# Varying an antibody Fv against a nitroreductase/quinone reductase family protein

The target was a nitroreductase/quinone reductase family protein from unclassified Nocardioides.

Target sequence: MAVFGHTPLTRLANRRLTRMVGRGRGPSFIRLLTVTGRRTGRPHTTPVVPVVRGADRWLVAAYGEVGWVRNARAAGVVTLSRGDTAETLRAVEVGPAEAVPVLRAYRALRPAGWVVRSHLAFGPRSSDAEIAAVAARHPVFRLVPR

Starting Fv, with heavy (HC) and light (LC) chains each numbered sequentially: VH: QVQLVQSGAEVKKPGSSVKVSCKASGYTSAYDDAHWVRQAPGQGLEWIGYINPGLGMLEYNQKFKDKATITADESTNTAYMELSSLRSEDTAVYYCARLEVILIYWGQGTLVTVSS VL: DIQMTQSPSTLSASVGDRVTITCSASSSIEDVHWYQQKPGKAPKLLIYTTDHLESGVPARFSGSGSGTEFTLTISSLQPDDFATYYCHQTDDDPYTFGQGTKVEVK

Predicted complex (target, then binder):
Amino acid sequence: MAVFGHTPLTRLANRRLTRMVGRGRGPSFIRLLTVTGRRTGRPHTTPVVPVVRGADRWLVAAYGEVGWVRNARAAGVVTLSRGDTAETLRAVEVGPAEAVPVLRAYRALRPAGWVVRSHLAFGPRSSDAEIAAVAARHPVFRLVPR
Amino acid sequence: QVQLVQSGAEVKKPGSSVKVSCKASGYTSAYDDAHWVRQAPGQGLEWIGYINPGLGMLEYNQKFKDKATITADESTNTAYMELSSLRSEDTAVYYCARLEVILIYWGQGTLVTVSS
Amino acid sequence: DIQMTQSPSTLSASVGDRVTITCSASSSIEDVHWYQQKPGKAPKLLIYTTDHLESGVPARFSGSGSGTEFTLTISSLQPDDFATYYCHQTDDDPYTFGQGTKVEVK
């Protein structure tokens, strides 16, 4: 769901990041992701680390099909924010061919990739086929302007 | 087993500085928080600040922003805190603590005594 | 800054007593954490996120609360429990501690 996982311990770390990034503070590579809840209609906000490759940006579901993933699929639109800046983007779920290089880039991110590496069942020498199998459990979304 | 070992006690004169170290061993990473907490003689705990080198995070209690400088060496898994312009009221035990925002692992403490 | 105020500052009790320590926050917070400290030793985490016992902490310790009021309870005080207890908030920087509650022999 977030930069950190879903335990009570990691909820505190995610709340700290959400507060800091909402104030325009904290690591410059972290953004707040806001998605409309598919059942509640209410906004849900979580800190994320977008993968940036050239002009393109991506979100990786490091912890699998959690709530924000299902909400993003249903809404098709997300908000990415930091401090007083925000942008609304289309979230397009991608297939394995596009997901594989994004997952490689995400795992290699310093420092954020090191936080989530234990949840990605592949290594730096894994084949494209091995990573494609992992992509089934870790949805990837391309973020495009509306 | 995670262990936090701090540098030894220091006796300093007013106006000088001191650098306290905290080396982590066992399970840890450069991406964990390293917090500093002080305790003056007979007093309670006071949070100074933390560093998370992996996430590029560094925050200070505003009270200590001009007193303490927190750094880390990722290659040695060691956090540092330098106290400047020491005064007698800086006499305290200084603890390092990890992990994340919850302080699970604590060093043994470093007594800094400031006297003329 | 969020101020954390503990009550009482000192508590005299006997082995077997039920001990309750309160922690009041100056504004609403989500959680508190509780630490035990014995003389000459570093603090030890007892309870995190209000009501979760840290590994190895005896079941006689419990925590509760919400908003601005939080409690640590020792259901039946043991000789090992004479110590100073601190609450701690991490909702907003600076991450403040309460002033401490010393639990001592009656």

All structures were computed, and every effect on binding is a prediction drawn from them rather than a measurement.

## HC E59G, LC D91L and LC Y95R

Combining HC E59G, LC D91L and LC Y95R was predicted to be severely damaging. In the starting design, HC E59 in CDR-H2 lay against target M20 and formed a salt bridge with target R25. In CDR-L3, LC D91 made a backbone hydrogen bond to target R19, and LC Y95 grazed target R16 and R19. The variant could not be placed reliably, but removing acids and adding arginine probably suited this basic surface poorly.

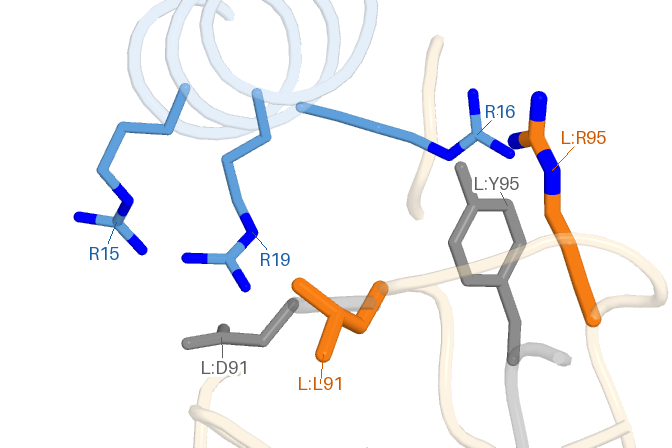
LC D91L and Y95R near target R15, R16 and R19, with old side chains gray, new ones orange and target residues blue. Here and below, any dashes link polar atoms that lie close in one sampled model; a bond that most other predictions lack is treated as absent in the text.

## HC E59Q

Predicted affinity fell with HC E59Q alone. Glutamine is similar in size to glutamate but cannot form the salt bridge to target R25, suggesting that the charge helped the starting design. No dependable model of the new contacts emerged.

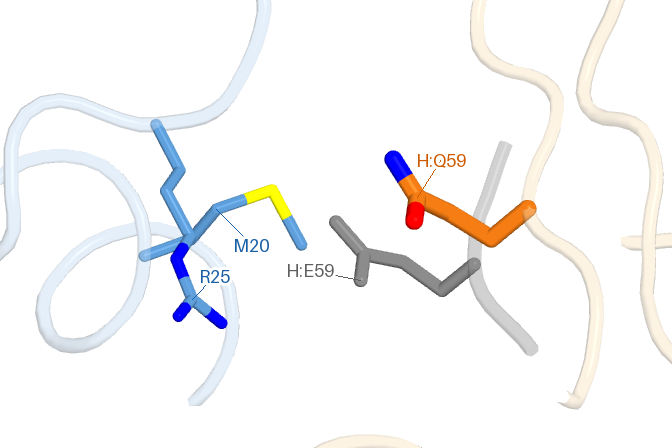
HC E59Q beside target M20 and R25.

## HC Y50D, LC D92Y and LC D93G

Together, HC Y50D, LC D92Y and LC D93G were predicted to impair binding greatly. HC Y50 had rested against target R16, while LC D92 paired with target R19 and R23, and LC D93 with target R25. The variant's position was uncertain, and losing either the aromatic ring or the CDR-L3 charges could have been responsible.

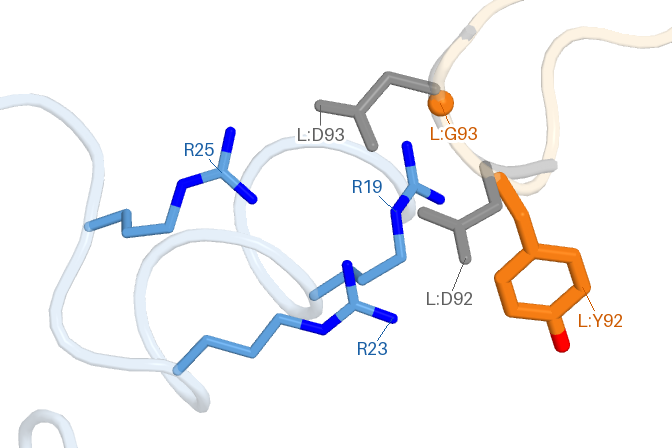
LC D92Y and D93G, superimposed on the earlier design's pose, with target R19, R23 and R25.

## LC D91F

LC D91F was predicted to be tolerated, leaving binding about the same. The backbone hydrogen bond to target R19 survived, and the new ring lay against that arginine. Target R19 also gained a salt bridge with LC E30 and a backbone hydrogen bond with LC T90, while LC E30 lost its packing against target R15. These shifts may have balanced out. The starting design remained the running best.

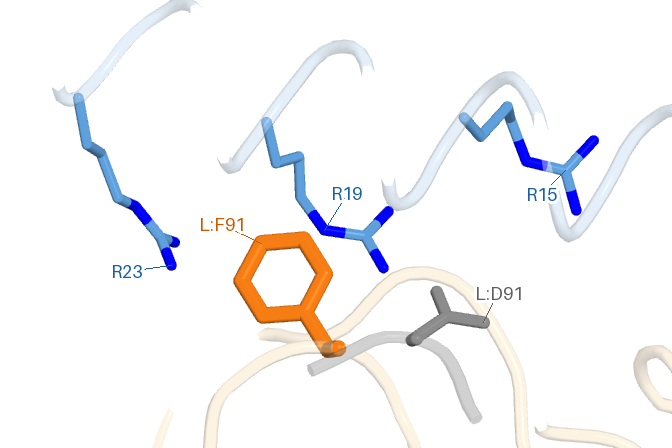
LC D91F among target R15, R19 and R23.

## HC L55I, HC I104L and LC D92E

With HC L55I, HC I104L and LC D92E, predicted affinity fell sharply. HC L55 had touched target F4, HC I104 had touched target L9, and LC D92 had paired with target R19 and R23. Each change preserved chemical class while altering branching or length, so shape may have mattered, although the complex was too uncertain to show where.

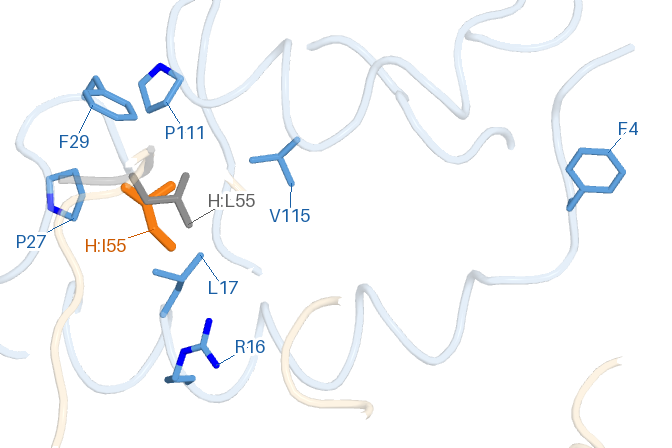
HC L55I amid target F4, P27, F29, P111 and V115.

## HC Y31E, HC I102V and HC I104L

The variant carrying HC Y31E, I102V and I104L was predicted to be harmful. HC Y31 in CDR-H1 had hydrogen-bonded to target R110 and leaned against target P111 and W114. In CDR-H3, HC I102 had contacted target L9 and L12, and HC I104 target L9. Reduced nonpolar contact was a plausible cause, but no trustworthy pose was available to confirm it.

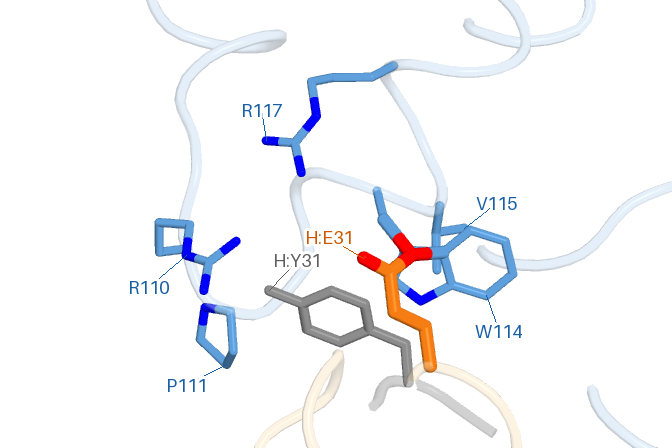
HC Y31E near target R110, P111, W114 and V115.

## HC Y31F

HC Y31F was predicted to improve binding. Removing the hydroxyl sacrificed the hydrogen bond to target R110, but the ring retained target P111 and W114 and reached V115, suggesting that nonpolar contact mattered more here. Elsewhere, HC M57 lost contact with target L17, HC I102 lost target L12, and HC E59 lost its salt bridge to target R25, which thus appeared dispensable in this setting. This variant became the running best.

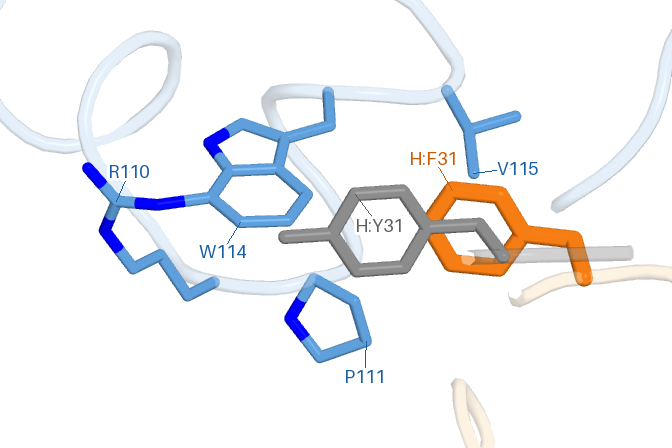
HC Y31F with target R110, P111, W114 and V115.

## LC D91E

Lengthening an acid through LC D91E was predicted to diminish binding. Both residues made the backbone hydrogen bond to target R19, so the contacts did not explain the difference. Aspartate was retained.

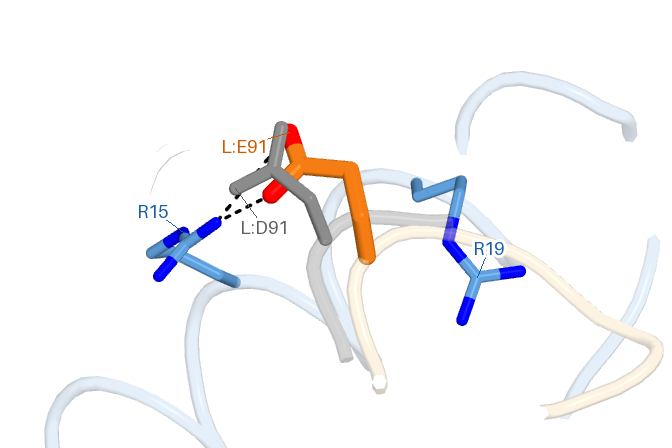
LC D91E beside target R15 and R19.

## HC L55F, HC L99G and LC H52N

Predicted affinity rose greatly with HC L55F, HC L99G and LC H52N. In CDR-H2, HC L55 had touched target F4, whereas phenylalanine reached target V3, F4, P27, F29, P111 and V115. Neither HC 99 nor LC 52 contacted the target consistently in the running best or the variant. In CDR-H3, however, HC E100 and V101 gained target A13, and HC I102 regained target L12.

The larger ring probably filled a hydrophobic patch, and glycine may have let CDR-H3 settle closer, but no change was tested alone. All three were carried into the new running best.

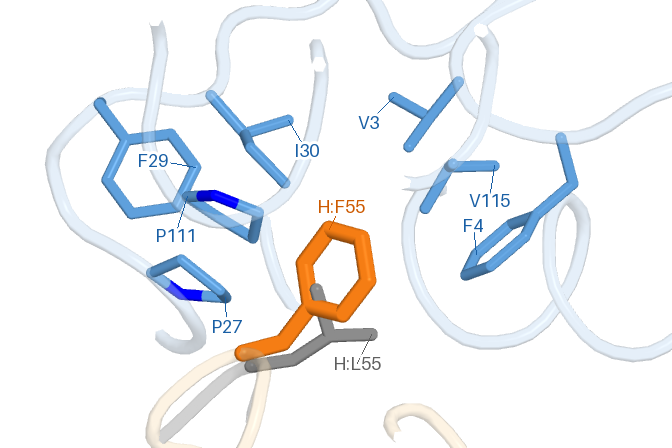
HC L55F among target V3, F4, P27, F29, I30, P111 and V115.

## HC D33I

On its own, HC D33I was predicted to be highly damaging. This CDR-H1 aspartate had formed a salt bridge with target R16, which isoleucine cannot do. The variant had no well-defined placement, but the single change suggested that this charge pair was an important anchor.

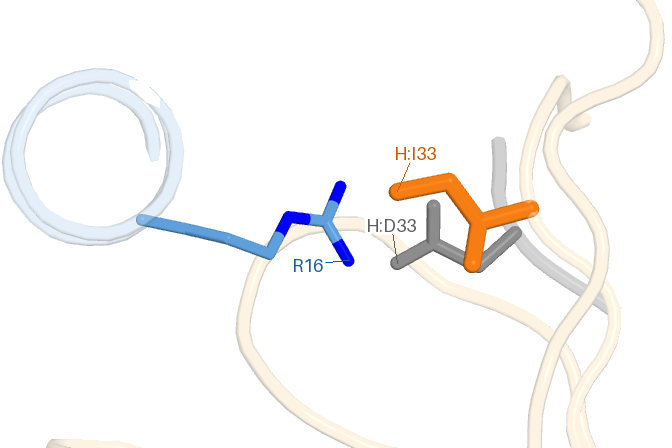
HC D33I, superimposed on the earlier design's pose, with target R16.

## LC Y48F, LC D92S and LC Y95R

The changes LC Y48F, D92S and Y95R were predicted to diminish binding severely. Framework residue LC Y48 had touched target L9, LC D92 had formed salt bridges with target R19 and R23, and LC Y95 had hydrogen-bonded to target R19. The new geometry was unresolved, but a more positive CDR-L3 probably matched these arginines badly.

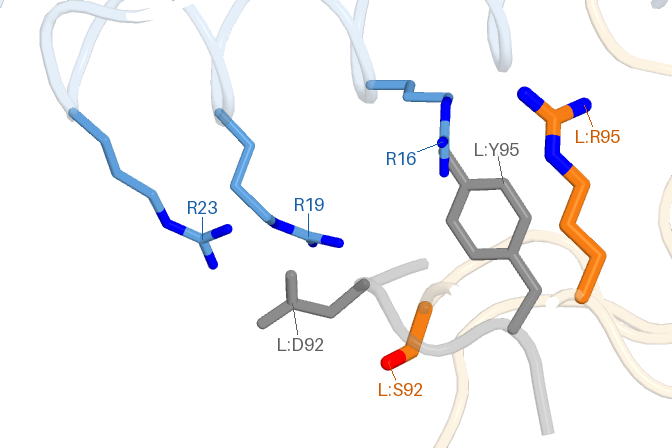
LC D92S and Y95R near target R16, R19 and R23.

## HC F31Y, HC E100P and HC I102V

As a group, HC F31Y, E100P and I102V were predicted to be advantageous. The restored tyrosine touched target F4 and V115, where phenylalanine had touched P111, W114 and V115. Proline at HC 100 met target L9 instead of A13, and valine at HC 102 kept target L9 but lost L12. LC T49 gained target P8, while salt bridges from LC D31 to target R11 and LC D93 to target R23 disappeared.

Proline may have stiffened CDR-H3 against a nonpolar helix face, though the individual contributions were not separated. This variant became the running best.

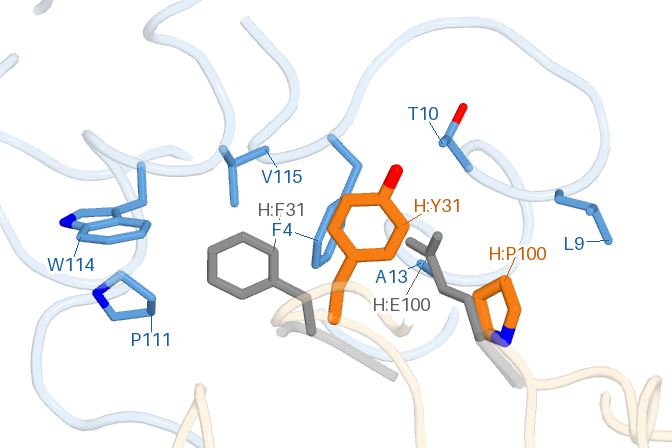
HC F31Y and E100P with target F4, L9, A13, P111, W114 and V115.

## HC D33E, HC F55Y and LC Y95E

Introducing HC D33E, HC F55Y and LC Y95E was predicted to impair binding. HC E33 kept the salt bridge to target R16, HC Y55 kept the same hydrophobic neighbors, and LC D93 regained its pairing with target R23. LC E95, however, lost the hydrogen bond to target R19 and only brushed R16. That loss, the longer acid at HC 33 or a hydroxyl in nonpolar surroundings could each have contributed.

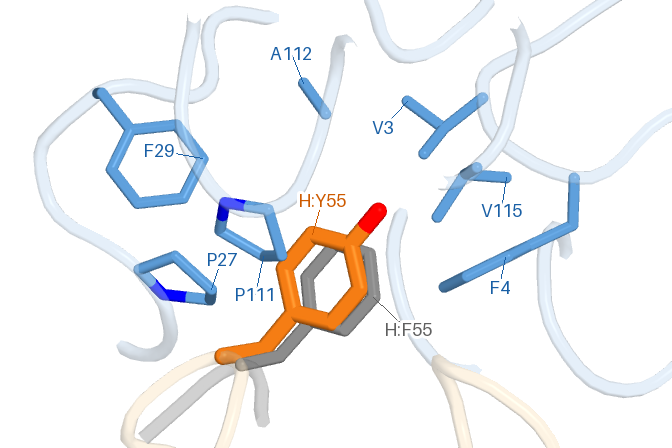
HC F55Y among target V3, F4, P27, F29, P111 and V115.

## HC Y50R, LC D91Q and LC Y95E

Predicted affinity fell steeply with HC Y50R, LC D91Q and LC Y95E. HC R50 still lay against target R16 but now brought like charges together. LC Q91 touched target R19 without aspartate's backbone hydrogen bond to it or salt bridge to target R15. LC E95 traded the hydrogen bond to target R19 for a salt bridge with R16, and LC E30 paired with target R15. Repulsion and lost contacts, including HC E59 with target M20 and LC T49 with target P8, probably outweighed these gains.

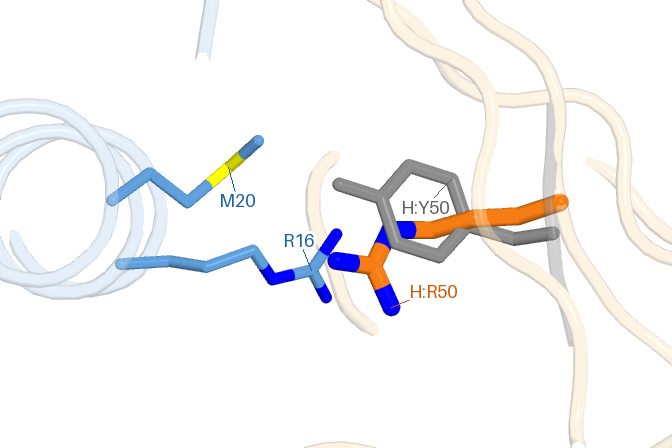
HC Y50R beside target R16 and M20.

## HC Y31R, HC D33F and HC G54E

The combination of HC Y31R, D33F and G54E was predicted to be very harmful. HC R31 retained target F4 and V115 and added a hydrogen bond to the F4 backbone, while HC 54 remained peripheral. HC F33 touched target F4 but gave up the salt bridge to R16. Target R16 paired instead with HC E59 and LC D93 and lost its packing with HC Y50 and V101, the latter also leaving target A13. This suggested that HC D33 had held the arginine in place. The running best was unchanged.

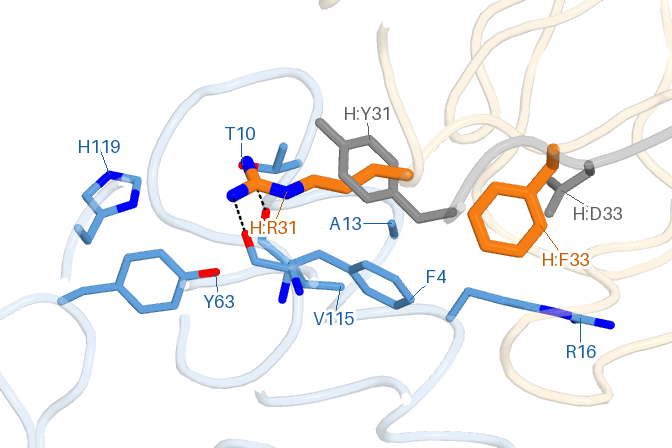
HC Y31R and D33F near target F4, A13, R16 and V115.

## What the predictions favored

The overall best design carried HC L55F, L99G, E100P and I102V with LC H52N, and HC 31 had returned to tyrosine. These changes were predicted to boost binding greatly over the starting design, and the modeled interface was confident.

Final Fv: VH: QVQLVQSGAEVKKPGSSVKVSCKASGYTSAYDDAHWVRQAPGQGLEWIGYINPGFGMLEYNQKFKDKATITADESTNTAYMELSSLRSEDTAVYYCARGPVVLIYWGQGTLVTVSS VL: DIQMTQSPSTLSASVGDRVTITCSASSSIEDVHWYQQKPGKAPKLLIYTTDNLESGVPARFSGSGSGTEFTLTISSLQPDDFATYYCHQTDDDPYTFGQGTKVEVK

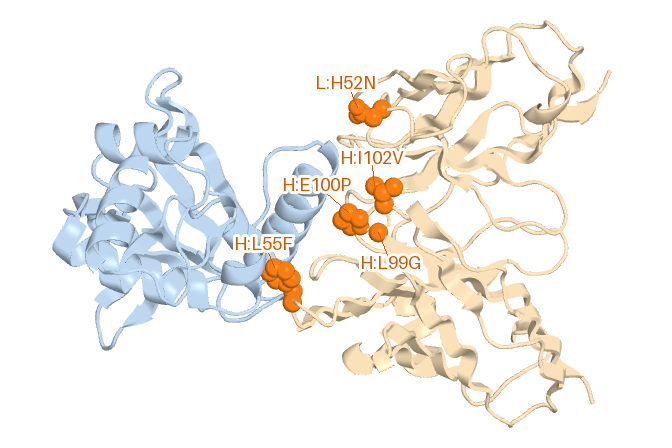
The final complex, with the target pale blue, the binder pale orange and side chains that differ from the start as orange spheres.

The predictions favored nonpolar side chains over the target's hydrophobic patches. Phenylalanine at HC 55 covered target V3, F4, P27, F29, I30, P111 and V115, supported by an aromatic ring at HC 31 and by HC M57 against target M20 and P27. Compact HC P100, V101 and V102, together with LC Y48 and T49, covered the helix face bearing target P8, L9, L12 and A13.

They also favored acids opposite the target's arginines: HC D33 for R16, LC D31 and D91 for R15, and LC D92 for R19 and R23. Tyrosines at HC 50 and LC 95 supported target R16 and R19, respectively. Charge was not the whole explanation, since LC 91 tolerated phenylalanine in one background but fared worse with glutamate in another.

Single changes argued against a hydrophobic replacement for HC D33 and against neutralizing HC E59. Combined changes argued, less directly, against replacing LC D92 or placing arginine at HC 50 or LC 95, where it would face the target's own positive charges.